# Interface substitutions in a minibinder against acylphosphatase

This site on acylphosphatase posed a mixed chemical problem: a binder had to cover aromatic and aliphatic side chains while accommodating charged residues and exposed loop backbone nearby. A 63-residue minibinder with two helices served as the initial lead. All structures were modelled, and all effects on binding were computed from them, not measured.

Target sequence: MIHKEILVKGKVQGVYFRATAKSVADKMGIRGAVKNTPDGHVWIAAEGPEGVLEEFIDWCRYGPSGAEVSHLEVTEGPLRHYPDFDILRK

Starting binder: DDDNPSEKDFYKHIQKSKADLAKAYRKRHEAKKDKRTFKRIDKAYSSILKDLKKQIKKEEAAQ

In silico complex, binder last:
Amino acid sequence: MIHKEILVKGKVQGVYFRATAKSVADKMGIRGAVKNTPDGHVWIAAEGPEGVLEEFIDWCRYGPSGAEVSHLEVTEGPLRHYPDFDILRK
Amino acid sequence: DDDNPSEKDFYKHIQKSKADLAKAYRKRHEAKKDKRTFKRIDKAYSSILKDLKKQIKKEEAAQ
């Protein structure tokens, strides 16, 4: 189990990114959280087995239909032990 | 709402996302790892579609 923070940049808000990320994460067994940032990005905290998390990050590079992902910033951090994957409103 | 779409709208969106993903992976000429990643994500999309179809049917039956 590892923890990564993913900042998704591009045309990524207003395209169901958060709803799709939650649905994909739930099916892949990824725990964490997702939110829109005020500066137009999507922020994700994701926890899971390293191989599965790598596959989830590859999904983030494409995003859902309508998204145009230009860049990912991926950093490691300590486990937060998220119980599920949630959309944050703030 | 962008983070709480209707089940029908989300179903169509996931169908489109699944098709777009398949197109993106056909353009890549990379190793077996890319095929495994595509299969995992594509399976996740298929499972999401199955769950959404059940929820839509359940809501229609309750009306």
């Amino acid at each position: 189990m590892i923890h990564k923070e993913i900042l998704v940049k591009g045309k990524v808000q207003g395209v169901y990114f958060r709803a799709t990320a939650k649905s994909v994460a739930d099916k892949m067994g990824i725990r964490g959280a997702v939110k829109n940032t005020p500066d137009g990005h999507v922020w994700i905290a994701a926890e899971g087995p390293e191989g599965v998390l790598e596959e989830f990050i590859d999904w983030c590079r494409y995003g859902p239909s309508g998204a145009e992902v230009s860049h990912l910033e991926v950093t490691e951090g300590p486990l937060r032990h998220y119980p599920d994957f949630d959309i944050l409103r703030k | 709402d962008d983070d709480n779409p209707s089940e029908k709208d989300f179903y169509k969106h996931i169908q489109k996302s699944k098709a777009d993903l398949a197109k993106a992976y056909r353009k890549r000429h990379e190793a077996k790892k890319d095929k495994r990643t595509f299969k995992r994500i594509d399976k996740a999309y298929s499972s999401i579609l199955k769950d959404l179809k059940k929820q839509i049917k359940k809501e229609e039956a309750a009306q």

## 1. I41->D and I48->F

In the binder's second helix, I41 rested against target W59, and I48 against target S23, V24 and K27. Substituting both gave a large predicted loss. The mutant could not be placed reliably; a charge in a nonpolar contact, an oversized ring, or both may have been responsible.

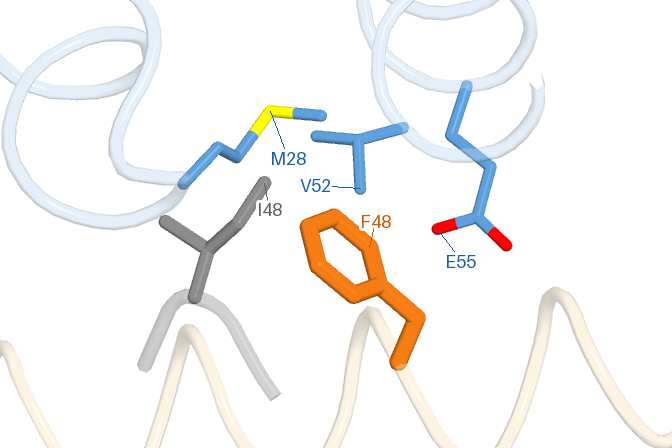
Binder I48->F near target M28, V52 and E55, with the old binder overlaid on the new pose (old side chain gray, new orange, target blue). Dashes in these pictures mark polar contacts in a single prediction; a bond that most other predictions lack is treated as absent in the text.

## 2. K16->L and Y45->I

Binder K16 touched target S65, while binder Y45 contacted target V24 and hydrogen-bonded to W59. The pair of substitutions was predicted to destabilize the complex severely. No dependable binding geometry emerged. Losing the tyrosine ring and hydroxyl was a plausible cause, though not an isolated one.

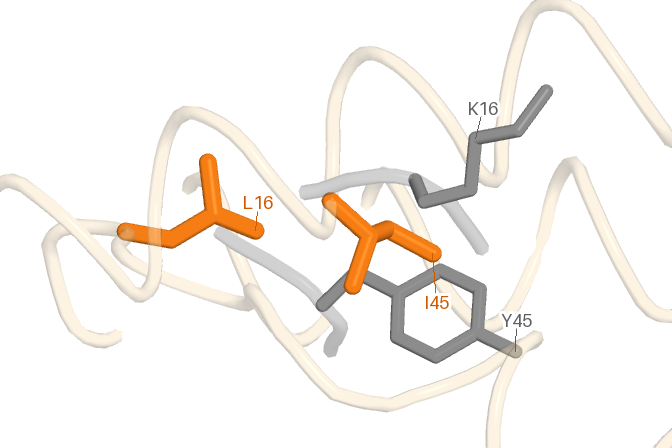
Binder Y45->I and K16->L, with the old binder overlaid on the new pose.

## 3. D20->H and Y45->E

Binder D20 hydrogen-bonded to target S65 from the first helix, and Y45 met target V24 and W59 from the second. Replacing both was predicted to be very harmful. The pose became uncertain, perhaps because glutamate suited the nonpolar patch poorly or histidine could not replace the aspartate's bond.

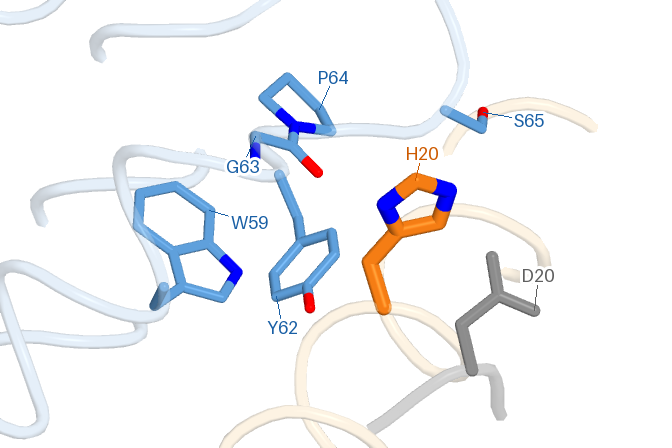
Binder D20->H, overlaid near target W59, Y62, P64 and S65.

## 4. F10->R and R28->W

Binder F10, in the first helix, covered target A19, T20 and S23; binder loop residue R28 lay against target Y62 and hydrogen-bonded to it. A large predicted loss followed. R10 bonded only to target S23, W28 found no steady partner, and several other contacts shifted. Uncovering the small target side chains probably contributed.

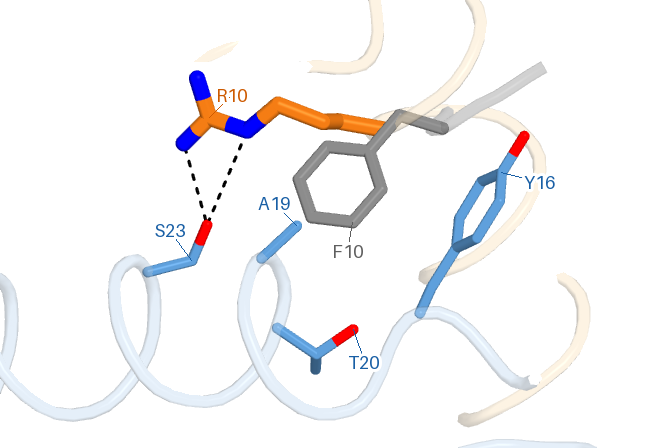
Binder F10->R with target Y16, A19, T20 and S23.

## 5. R28->G

This substitution removed the binder loop side chain that bonded to target Y62. It produced a predicted gain, and the mutant became the current lead. G28 made no lasting contact and binder Y25 left target Y62, while binder K33 approached target D58 and the like-charged R61. These contacts did not explain the gain, although glycine may have relaxed the loop.

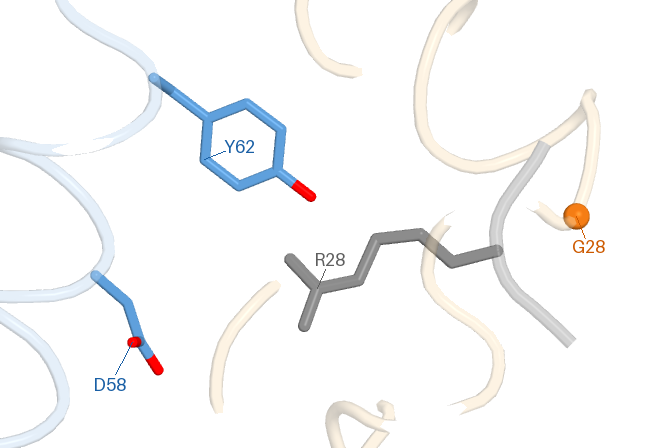
Binder R28->G with target D58 and Y62.

## 6. D3->E

In the current lead, D3 of the N-terminal loop leaned on target R18. Lengthening it was predicted to be harmless but brought no benefit, so it was not kept. E3 formed a salt bridge with R18, possibly too exposed to water to add much.

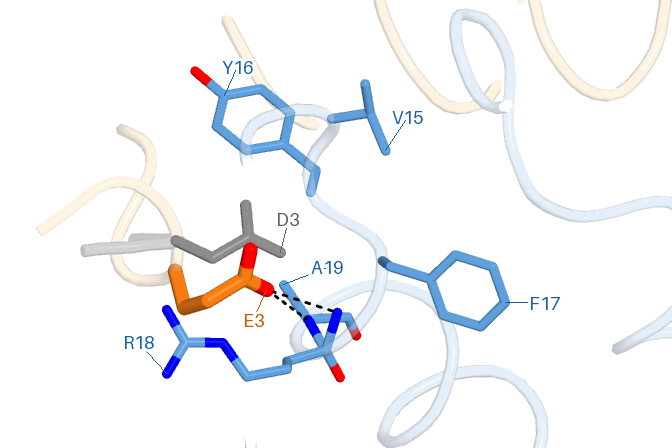
Binder D3->E with target Y16, R18 and A19.

## 7. Y45->A and D51->L

Binder Y45 engaged target V24 and W59, and D51, farther along the same helix, formed a salt bridge with target K27. The mutant showed a large predicted loss and had no reliable pose. Every replacement of Y45 had now accompanied such a loss, suggesting that tyrosine mattered, but each came with a second substitution.

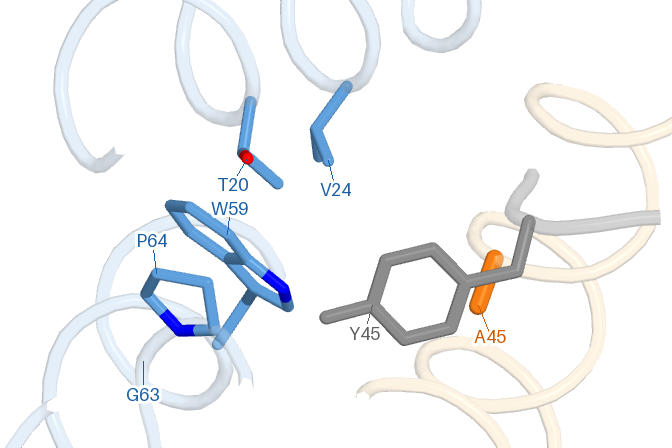
Binder Y45->A with target T20, V24, W59 and P64.

## 8. D1->A and S47->G

The binder's terminal D1 grazed target R18, and its second-helix S47 hydrogen-bonded to target K27. Predicted binding was essentially unchanged, and the lead stood. G47 scarcely reached K27, while binder T37 gained a hydrogen bond to target D58. The serine's bond appeared dispensable or compensated.

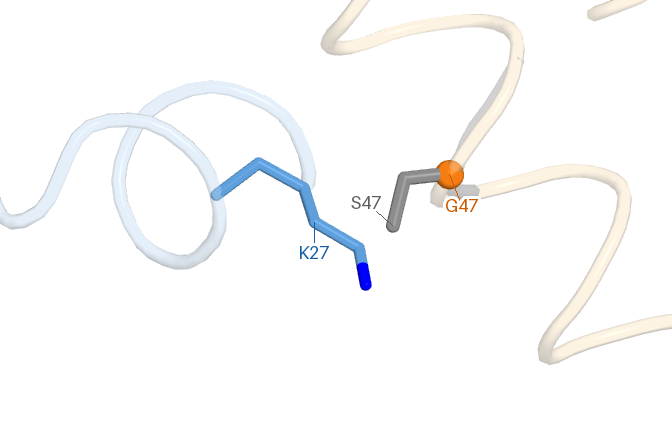
Binder S47->G with target K27.

## 9. I14->S

Binder I14, in the first helix, made only marginal contact with target T20. Serine here was predicted to destabilize the complex greatly, and no trustworthy pose remained. So light a contact hardly explained the result; isoleucine may instead have supported the binder's own fold.

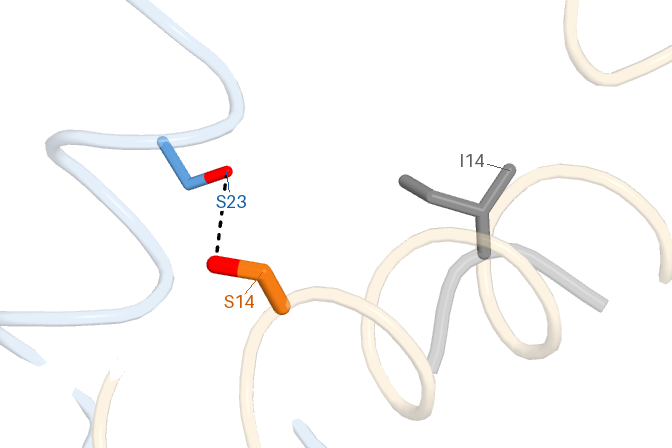
Binder I14->S, overlaid near target S23.

## 10. K16->R and S47->R

Binder K16 lay against target S65, and binder S47 bonded to target K27. The two arginines were predicted to be neutral and were not retained. R16 preserved the S65 contact, R47 bonded to the K27 backbone, and binder H13 gained a bond to target T20. Repulsion between R47 and K27 may have offset these bonds.

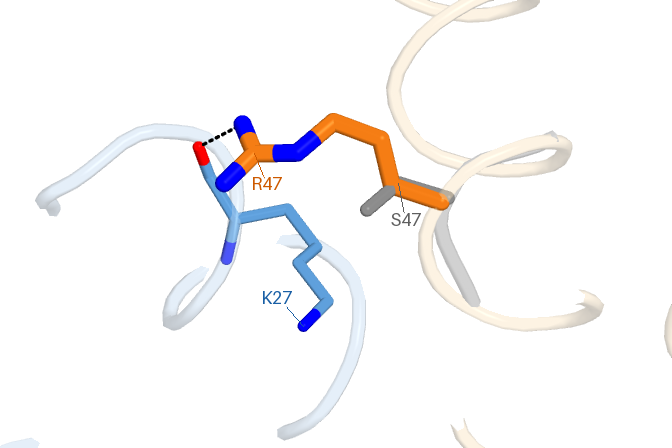
Binder S47->R with target K27.

## 11. D3->N and R36->P

Binder D3 contacted target R18, while R36, in the binder's second helix, brushed target E55. Neither a gain nor a loss was predicted, leaving the lead in place. N3 touched target R18 and I87, and P36 skimmed target D58. Binder F38 gained contacts as K33 lost them, perhaps an even exchange.

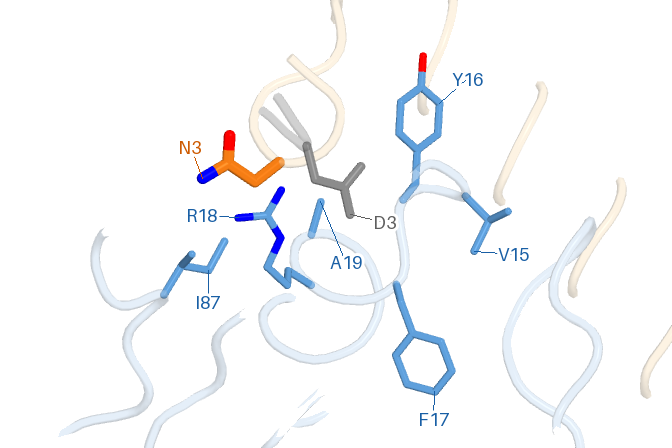
Binder D3->N with target Y16, R18 and I87.

## 12. R36->K

Binder R36 only just reached target E55. Lysine was predicted to be harmless, with no advantage, and was not adopted. It kept the same charge and faint contact, consistent with a peripheral position.

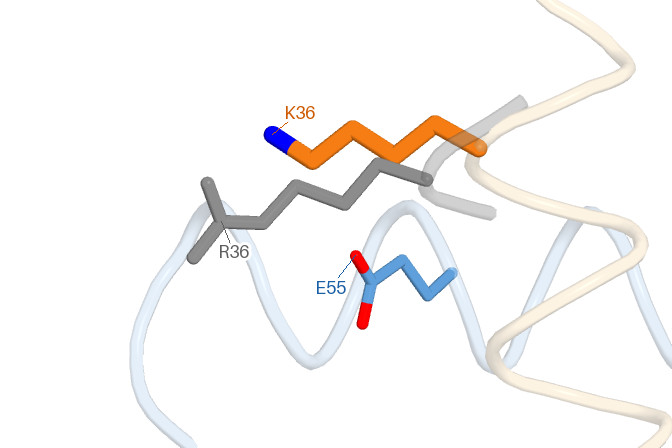
Binder R36->K with target E55.

## 13. D1->S and I41->L

Binder D1 lightly touched target R18, and binder I41 sat against target W59. Together the substitutions were predicted to stabilize the complex, and both joined G28 in the current lead. L41 reached target M28, W59 and Y62, S1 grazed target Y16, and binder H13 bonded to target T20. Leucine's broader nonpolar contact seemed the likelier cause, although neither substitution was tested alone.

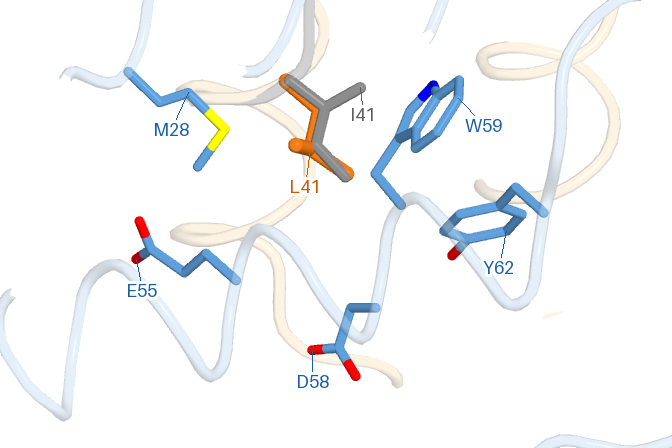
Binder I41->L with target M28, W59 and Y62.

## 14. K32->I

K32, in the loop between the binder's helices, had no steady target partner. Isoleucine left predicted stability about the same, so the lead was unchanged. Binder I32, H29 and D20 gained contacts with target Y62, and binder A31 with target R61. Binder H13, S17 and L41 lost contacts with target V15, P64 and Y62, respectively, which may have cancelled any benefit.

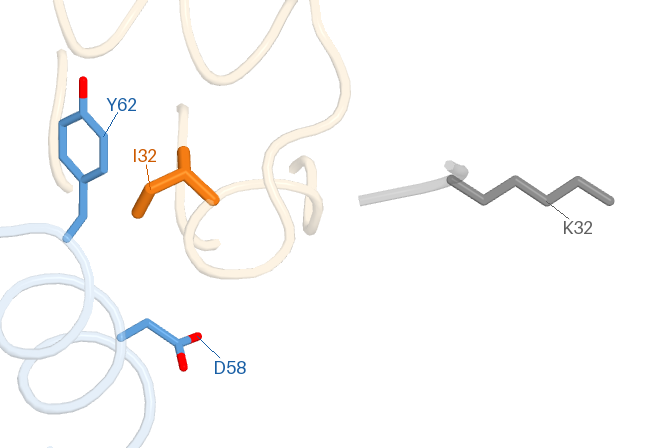
Binder K32->I, overlaid near target D58 and Y62.

## 15. E7->S and K32->I

Neither E7, in the binder's first helix, nor its loop residue K32 consistently touched the target. This combination was predicted to be helpful and became the current lead. I32 lay against target D58 and Y62, the surrounding contacts shifted as in mutant 14, and S7 stayed out of the interface. The comparison suggested that E7->S contributed, at least alongside I32, but the contacts did not show how.

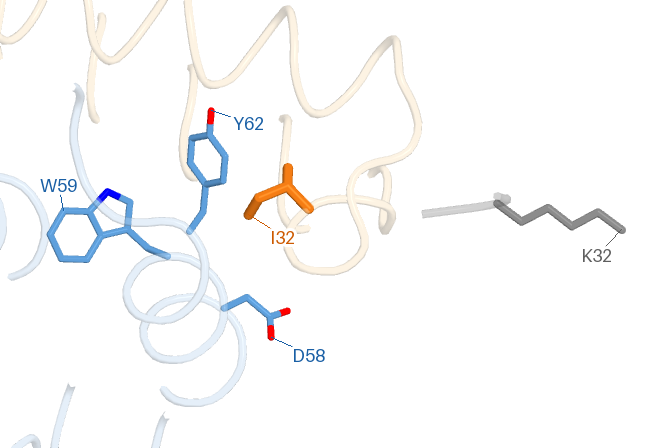
Binder K32->I, overlaid near target D58, W59 and Y62.

## 16. D51->E

Binder D51 paired with the positive charge of target K27. Extending it by one methylene gave a predicted loss, and aspartate was retained. E51 hardly contacted K27, suggesting that the salt bridge depended on side-chain length as well as charge.

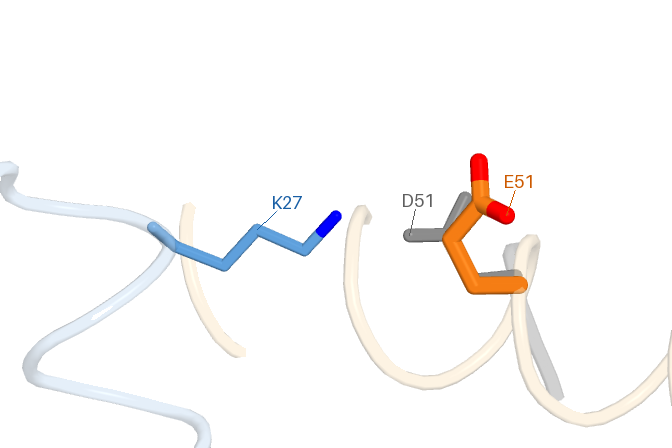
Binder D51->E with target K27.

## 17. D2->Y

Binder loop residue D2 hydrogen-bonded to the backbone of target G14, V15 and Y16 and formed a salt bridge with R18. Tyrosine was predicted to make little difference and was not carried forward. Y2 lost those polar interactions but still lay against target G14 and Y16. Its larger surface and lower cost of shedding water may have compensated.

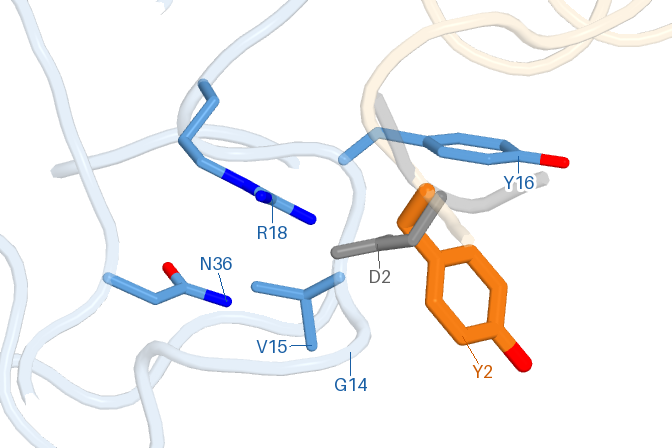
Binder D2->Y with target G14, V15, Y16 and R18.

## 18. L41->A

Binder L41 nestled against target M28 and W59. Truncation to alanine was predicted to be very harmful, leaving no well-defined pose. A methyl group was probably too small to fill this nonpolar space, which both isoleucine and leucine had occupied.

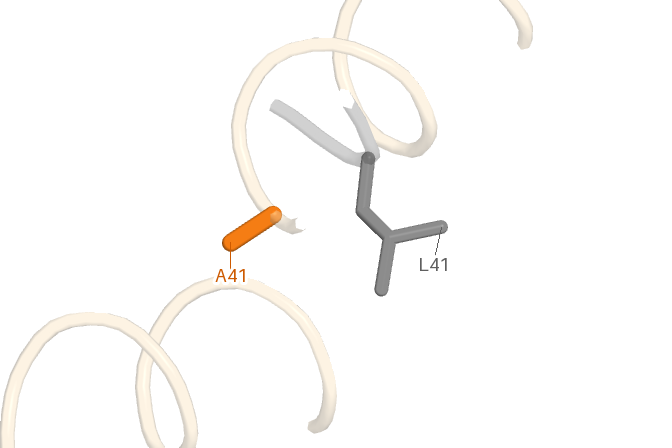
Binder L41->A, with the old binder overlaid on the new pose.

## The final design and the target's preferences

Mutant 15 was the best overall, carrying D1->S, E7->S, R28->G, K32->I and I41->L. It showed a large predicted gain over the start, with a confidently modelled interface.

Final binder: SDDNPSSKDFYKHIQKSKADLAKAYRKGHEAIKDKRTFKRLDKAYSSILKDLKKQIKKEEAAQ

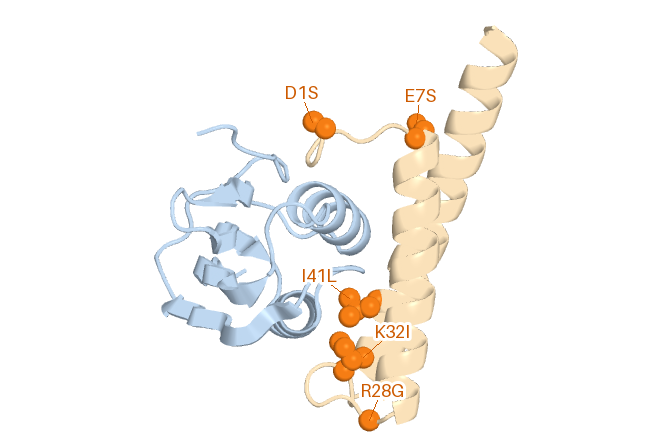
The final complex, with the target pale blue, the binder pale orange and side chains differing from the start as orange spheres.

The predictions favored a nonpolar core against target V24, M28 and W59. The clearest requirement was a substantial aliphatic side chain at binder position 41, leucine in the best design. Paired substitutions also supported, less directly, keeping binder Y45 and I48 in this region and F10 over target A19, T20 and S23. Binder I14 mattered despite minimal contact, and target K27 was better matched by aspartate than glutamate at binder position 51. Near target Y62, the predictions favored binder G28, and I32 when combined with the distant S7.

Binder positions 1, 2, 3, 36 and 47 tolerated the substitutions tried, and added polar bonds there brought no predicted gain. The changes to avoid were shrinking binder residue 14 or 41, lengthening D51 and, probably, placing charge in the nonpolar core.